User: How can a small helical protein grip a helical surface where greasy side chains sit among polar and charged ones? It has to cover the first kind without stranding the second away from water. The target here is a PilZ domain-containing protein from Aeromonadales, possibly just one domain of it, and the binder is a 63-residue minibinder.

Target sequence: MADPYFSVEYSAQVNLIPLGDDETVPEVSHLEADIPAPFRLISEVTRIDTHQARLLRNLDEHASDLVEIINQQSRKIDLVLSFVLAGQDDPDCRYRTLTLGGGGFQFESRHAMTDGQRVRIKLFLPEHSVAVYGYGEVHAEPETGHYRCDFTAIREQDRDALIRASLQQQARQLKARAEQRAQQNDKPAS

Starting binder: NRERERKKEKRRENLRELASLVKQIYEAIKKYADDDGDDGDDYLQNALFIIKMTIYMIEDYLQ

Co-folded model of the target and the binder:
Amino acid sequence: MADPYFSVEYSAQVNLIPLGDDETVPEVSHLEADIPAPFRLISEVTRIDTHQARLLRNLDEHASDLVEIINQQSRKIDLVLSFVLAGQDDPDCRYRTLTLGGGGFQFESRHAMTDGQRVRIKLFLPEHSVAVYGYGEVHAEPETGHYRCDFTAIREQDRDALIRASLQQQARQLKARAEQRAQQNDKPAS
Amino acid sequence: NRERERKKEKRRENLRELASLVKQIYEAIKKYADDDGDDGDDYLQNALFIIKMTIYMIEDYLQ
Repeated sequence: MADPYFSVEYSAQVNLIPLGDDETVPEVSHLEADIPAPFRLISEVTRIDTHQARLLRNLDEHASDLVEIINQQSRKIDLVLSFVLAGQDDPDCRYRTLTLGGGGFQFESRHAMTDGQRVRIKLFLPEHSVAVYGYGEVHAEPETGHYRCDFTAIREQDRDALIRASLQQQARQLKARAEQRAQQNDKPAS
Repeated sequence: NRERERKKEKRRENLRELASLVKQIYEAIKKYADDDGDDGDDYLQNALFIIKMTIYMIEDYLQ
């Protein structure tokens, strides 16, 4: 089945917690109640912070003290969210992604994982203030020796956030490659 | 004068919306702290204090 979502090279920390045979994946309509409070908190705060940033750009220079205080507030909130989310990370289930997109991600595992393994997912993108809690299914990729995890239950707002983060990452990578080529071609005159 | 007064009212509208957003952040963190929090979580309480001070600052600008 064709994957309608693009993927980008992106190294992110993810927890993949295997589901037991007696566990079921919730329907997306019921997923919100299943999501731990820290993940719901960061989603709400990030949405609000984005809107706040737009308003700050529209304030004139007469409110510069207020802009500074709100920027300081945002930095403190980021620290609190990082602290709260650090408690969600499970080192026994920790992996790193190789690619990431709206449909899922590729990852490496030192230990063999069963093809079709259902997992609970905790995905952390701190550079984009994104944390995603959802469900997926792991598939082995024999040609590369890697695995792919496809989302099977994810909030649409979280999918949208992953797509935005992936596009921003792609733009950074293209810019960095262009700058590196310019530096390699810019020989000193000597 | 009319252009100046329109800019002032737009600025006040932006500040009111900003105050509403900051209050929403306060309520979200407060709810998290109340529902899942520990009395000894100084980071959450410090954040709530700072956010409340930010709300006061915005309201002072609205006067």

Reply: It takes a match in both shape and chemistry. All structures and outcomes here are computed, so any statement about binding is a prediction from a modelled interface, not a measurement. Each design is compared with its parent, the best design up to that point. The starting binder is the first parent, and it has no reliable placement on the target.

User: What does I58N/Y61F do in the binder's second helix?

Reply: Predicted affinity is lower, so the parent stays. Asn58 puts a polar amide in place of a branched hydrocarbon, and Phe61 lacks tyrosine's hydroxyl. Either could matter, but neither design is placed well enough to show a lost contact.

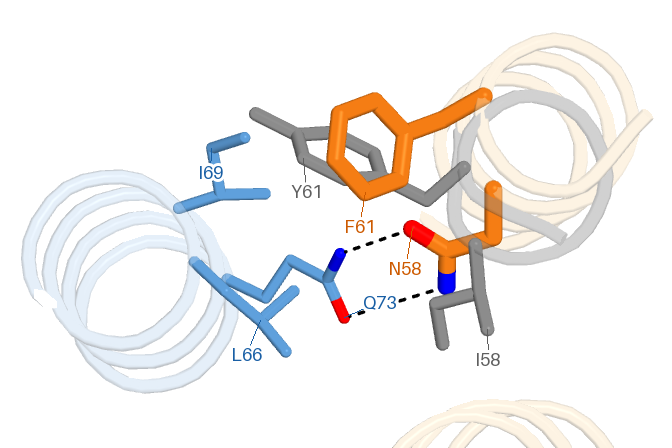
I58N/Y61F near the target's Leu66, Ile69 and Gln73, with the old binder laid onto the new pose; in all close-ups, old side chains are gray, new ones orange and target residues blue. Here and below, any dashes link polar atoms that lie close in one sampled model; the text counts only contacts that most of the models share.

User: And D36I/T54V, with one mutation in each helix?

Reply: This pair lowers predicted affinity and is dropped. The binder loses a charge at position 36, while Val54 keeps threonine's shape without its hydrogen-bonding hydroxyl. Adding hydrophobic character is evidently not enough here, though the uncertain models cannot say why.

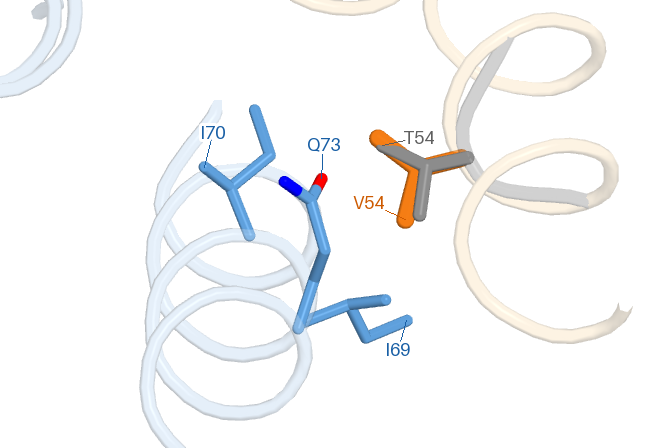
T54V with the target's Ile69, Ile70 and Gln73.

User: How does L21R/Y61I fare?

Reply: It comes out with lower predicted affinity than the parent, which is kept. Arg21 brings a long, charged side chain to the binder's first helix, and Ile61 removes an aromatic ring from the second. With no trustworthy binding geometry, the loss cannot be assigned to either.

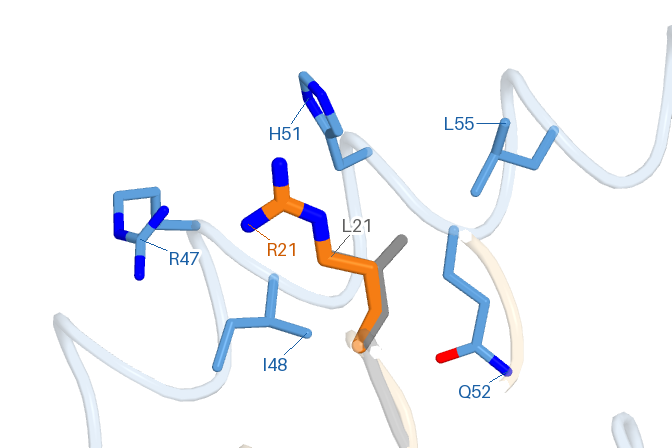
L21R with the target's Arg47, Ile48, His51, Gln52 and Leu55.

User: What about M57D?

Reply: Predicted affinity is about the same, and the parent remains. Trading flexible, greasy methionine for a short acid is a big chemical change in the binder's second helix. Yet both versions lack a defined interface, so a tie says little about what this position prefers.

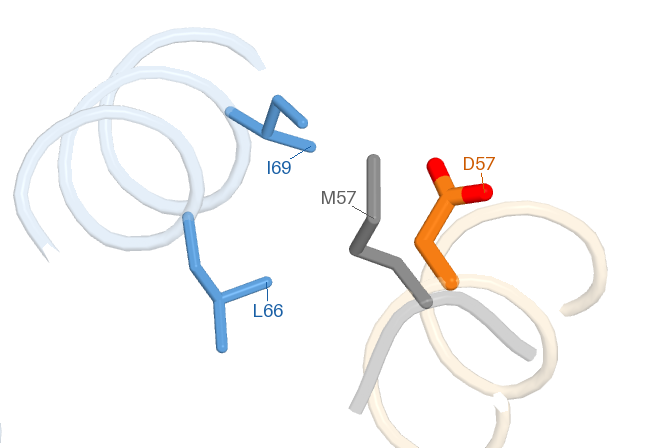
M57D with the target's Leu66 and Ile69.

User: What happens with Y43L?

Reply: It leaves predicted affinity essentially unchanged and is not adopted. Leucine is smaller than tyrosine and has no polar tip. On its own, this swap in the second helix does not give the binder a clear place to sit.

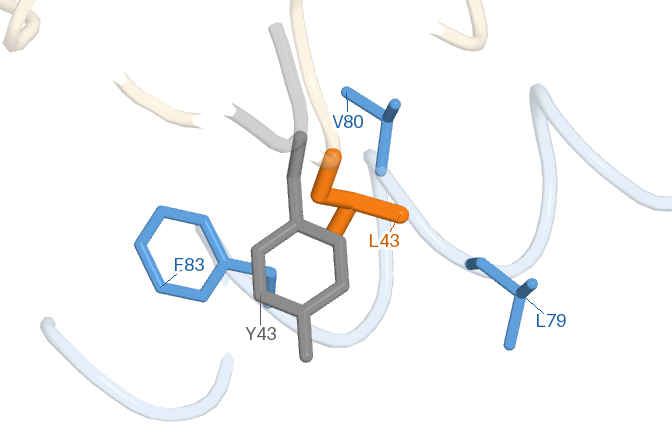
Y43L with the target's Leu79, Val80 and Phe83.

User: And L15N/I25D, both in the first helix?

Reply: Predicted affinity falls, so the parent is retained. Two hydrophobic binder residues become short, polar ones that favor helices less. That could weaken the fold or remove a surface useful for binding, but there are no dependable contacts to test either idea.

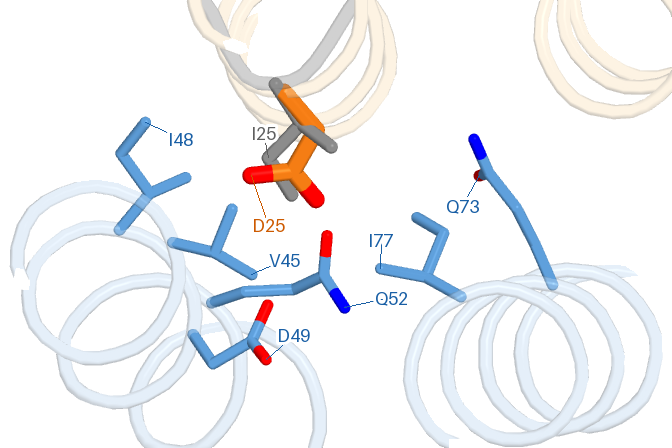
I25D with the target's Val45, Ile48, Asp49, Gln52, Gln73 and Ile77.

User: What does N14D do?

Reply: There is no real change in predicted affinity, and the parent stands. Aspartate adds a negative charge to the binder's first helix while keeping nearly the shape of asparagine. How the two proteins meet is still unresolved.

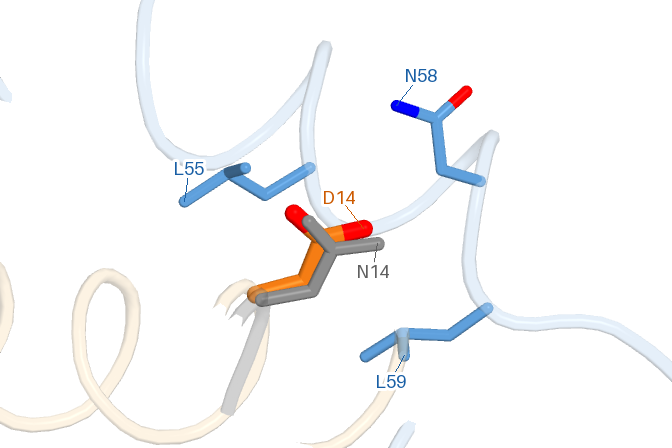
N14D with the target's Leu55, Asn58 and Leu59.

User: How about L44Q?

Reply: Predicted affinity stays roughly level, so this is set aside. Glutamine offers a polar amide where the binder's second helix had a hydrophobic branch. Neither residue at this position yields a convincing complex.

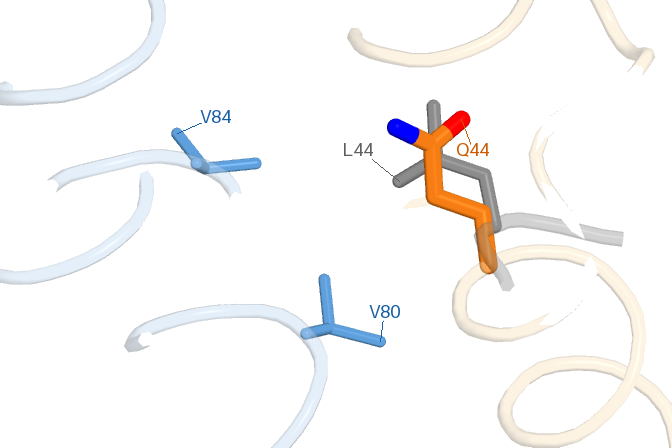
L44Q with the target's Val80 and Val84.

User: What comes of L21N/V22Y?

Reply: The pair is about even with the parent in predicted affinity and is not carried forward. Binder position 21 becomes polar, and its neighbor gains a large ring. Their effects could be small or could cancel, and the placement is too doubtful to tell.

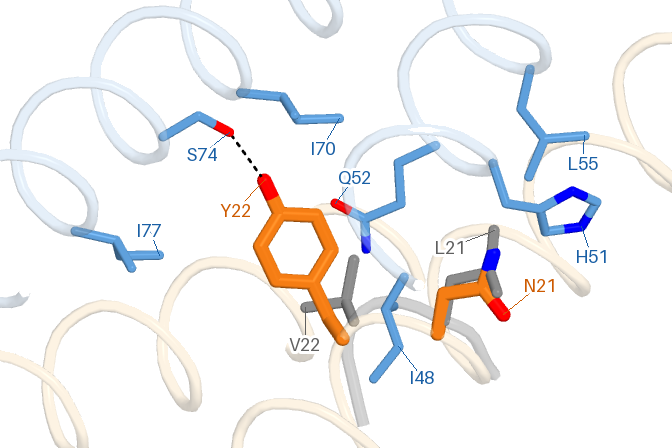
L21N/V22Y with the target's Ile48, His51, Gln52, Leu55, Ile70, Ser74 and Ile77.

User: And R11T/D41S?

Reply: Predicted affinity hardly moves, leaving the starting binder as the parent. A positive charge in its first helix and a negative one in its second give way to small hydroxyl-bearing residues. Net charge is preserved, and no definite interface emerges.

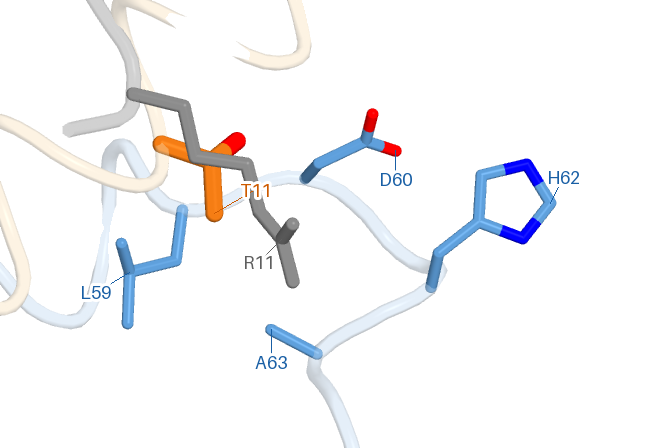
R11T with the target's Leu59, Asp60, His62 and Ala63.

User: What does L44F do?

Reply: Predicted affinity is much higher, and this design becomes the parent. Where the Leu44 binder had no settled position, the binder's Phe44 now rests against the target's Val80, Phe83 and Val84, a hydrophobic patch on one helix.

This is a single mutation, so the gain belongs to it. The likely reason is that a broad, rigid ring can cover the valines and meet the target's own aromatic ring. Leucine is greasy too, yet does no better than glutamine here, which suggests that size and shape matter along with hydrophobicity.

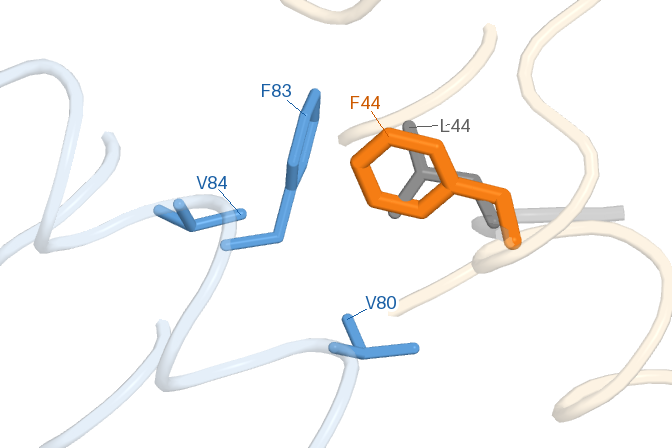
L44F with the target's Val80, Phe83 and Val84.

User: With that parent, how does N46D/M53E fare?

Reply: It raises predicted affinity, and both mutations are carried forward. The binder's Asp46 lies against the target's Lys76, as Asn46 did. Its Glu53, like the methionine before it, only grazes the target's Ile69. Elsewhere, the binder's Thr54 picks up a contact with that same Ile69.

An acid beside a lysine is plausibly favorable, although this model shows no salt bridge between them. Glutamate may also suit a largely exposed position better than methionine. The contacts change little, and neither mutation can be credited separately.

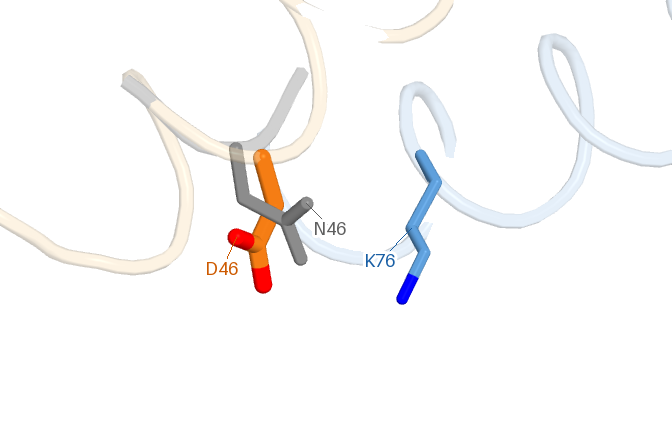
N46D with the target's Lys76.

User: What about L18T/T54W?

Reply: Predicted affinity is far lower, so the parent is kept. In the parent, the binder's Leu18 nestles against the target's Gln52, Leu55 and Ile70. The binder's Thr54 touches the target's Ile69, Ile70 and Gln73, and hydrogen-bonds to that glutamine. The variant no longer has a credible binding arrangement.

Threonine at 18 may be too short and polar to fill leucine's place, while tryptophan at 54 probably crowds a snug spot and displaces the hydrogen bond. Either or both could be responsible.

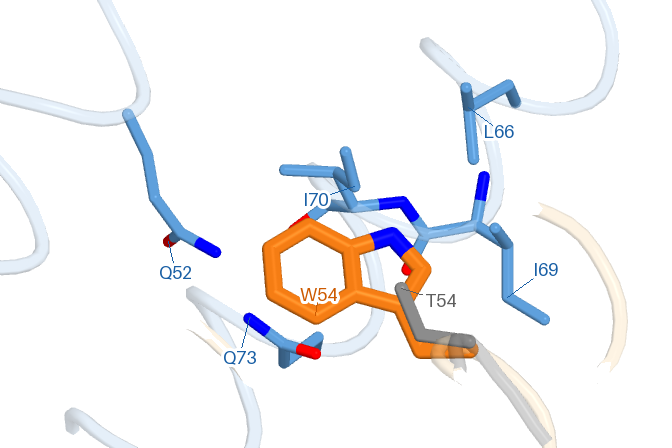
T54W with the target's Gln52, Leu66, Ile69, Ile70 and Gln73, with the variant laid onto the earlier design's pose.

User: And I25L/Y43L?

Reply: This pair gives higher predicted affinity and becomes the new parent. The binder's Ile25 touched the target's Ile48 and Ile77; Leu25 keeps those and also reaches the target's Val45 and Gln73. The binder's Leu43 retains the contacts that tyrosine made with the target's Leu79 and Phe83, and adds Val80. In exchange, the binder's Leu21 loses touch with the target's Ile48.

Leucine branches farther from the backbone than isoleucine, which may fit this mostly hydrophobic surface better. Y43L alone made no difference in the starting binder, so it may help only once the binder is seated, or I25L may supply the gain.

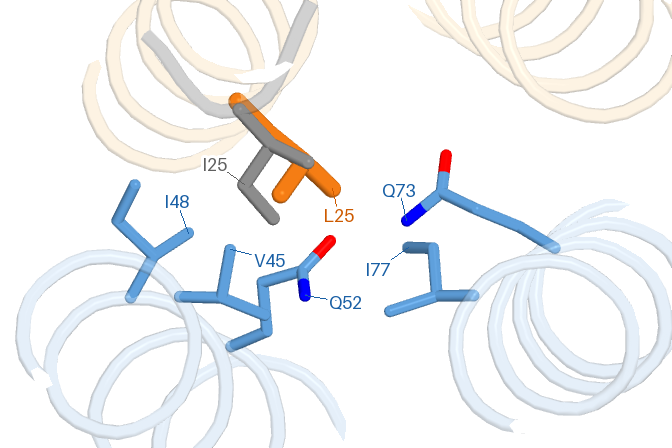
I25L with the target's Val45, Ile48, Gln52, Gln73 and Ile77.

User: What happens with E17F/F44L?

Reply: Predicted affinity drops sharply, and the parent stays. The binder's Phe17 meets the target's Leu55, just as Glu17 did, so the ring finds no new partner. The binder's Leu44 keeps the target's Val80 but loses Phe83 and Val84. Farther along, the binder's Ile50, Thr54 and Tyr61 lose their packing against the target's Gln72, Gln73 and Leu66, respectively. The binder's Asp46 gains a salt bridge to the target's Lys76, which does not make up the difference.

Given what L44F did alone, removing that ring is the likeliest cause, perhaps by loosening the whole second helix. A contribution from E17F cannot be excluded.

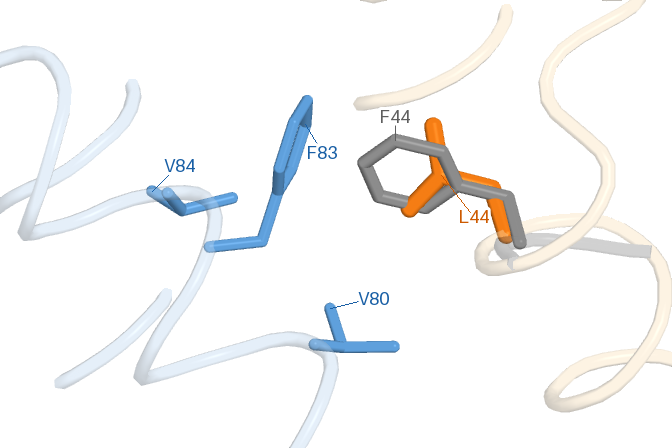
F44L with the target's Val80, Phe83 and Val84.

User: Which design is best overall?

Reply: It is the one carrying I25L/Y43L/L44F/N46D/M53E. Its predicted affinity is far higher than that of the starting binder, and its interface is modelled with confidence.

Best design: NRERERKKEKRRENLRELASLVKQLYEAIKKYADDDGDDGDDLFQDALFIIKETIYMIEDYLQ

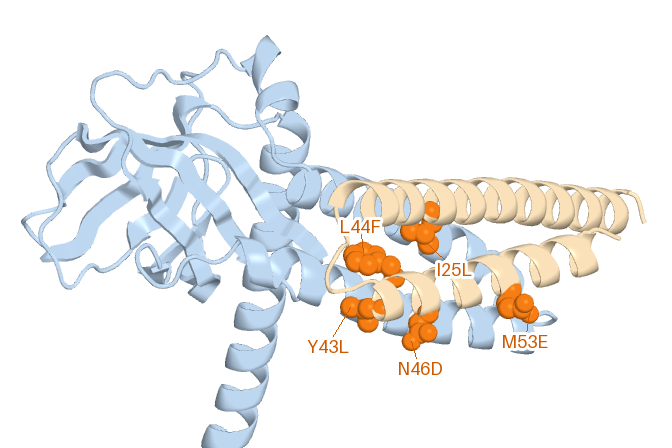
The whole final complex, with the target in pale blue, the binder in pale orange and the side chains that differ from the start as orange spheres.

User: So what does this target want from a binder?

Reply: The predictions favor two helices presenting a long, mostly hydrophobic face. The clearest preference is for an aromatic ring at binder position 44, with phenylalanine covering the target's Val80, Phe83 and Val84. The binder's Leu43 and Tyr32 extend the coverage of that patch.

In the middle, the favored design uses medium-sized aliphatic residues: the binder's Leu18, Leu21, Leu25, Ile50 and Ile51. These meet target residues including Val45, Ile48, Leu55, Ile70 and Ile77, along with nearby glutamines. At the far end, the binder's Met57, Ile58 and Tyr61 gather around the target's Leu66. Polar groups have particular partners, with the binder's Thr54 hydrogen-bonding to the target's Gln73, and its Tyr61 to the target's Asp65. Acids at binder positions 46 and 53 are favored as a pair, though neither is a main contact in the final model.

The predictions argue against leucine or glutamine in place of the binder's Phe44. More tentatively, because these mutations came in pairs, they discourage short polar residues at binder positions 15, 18, 25 and 58, and replacing the small, hydroxyl-bearing Thr54 with valine or bulky tryptophan.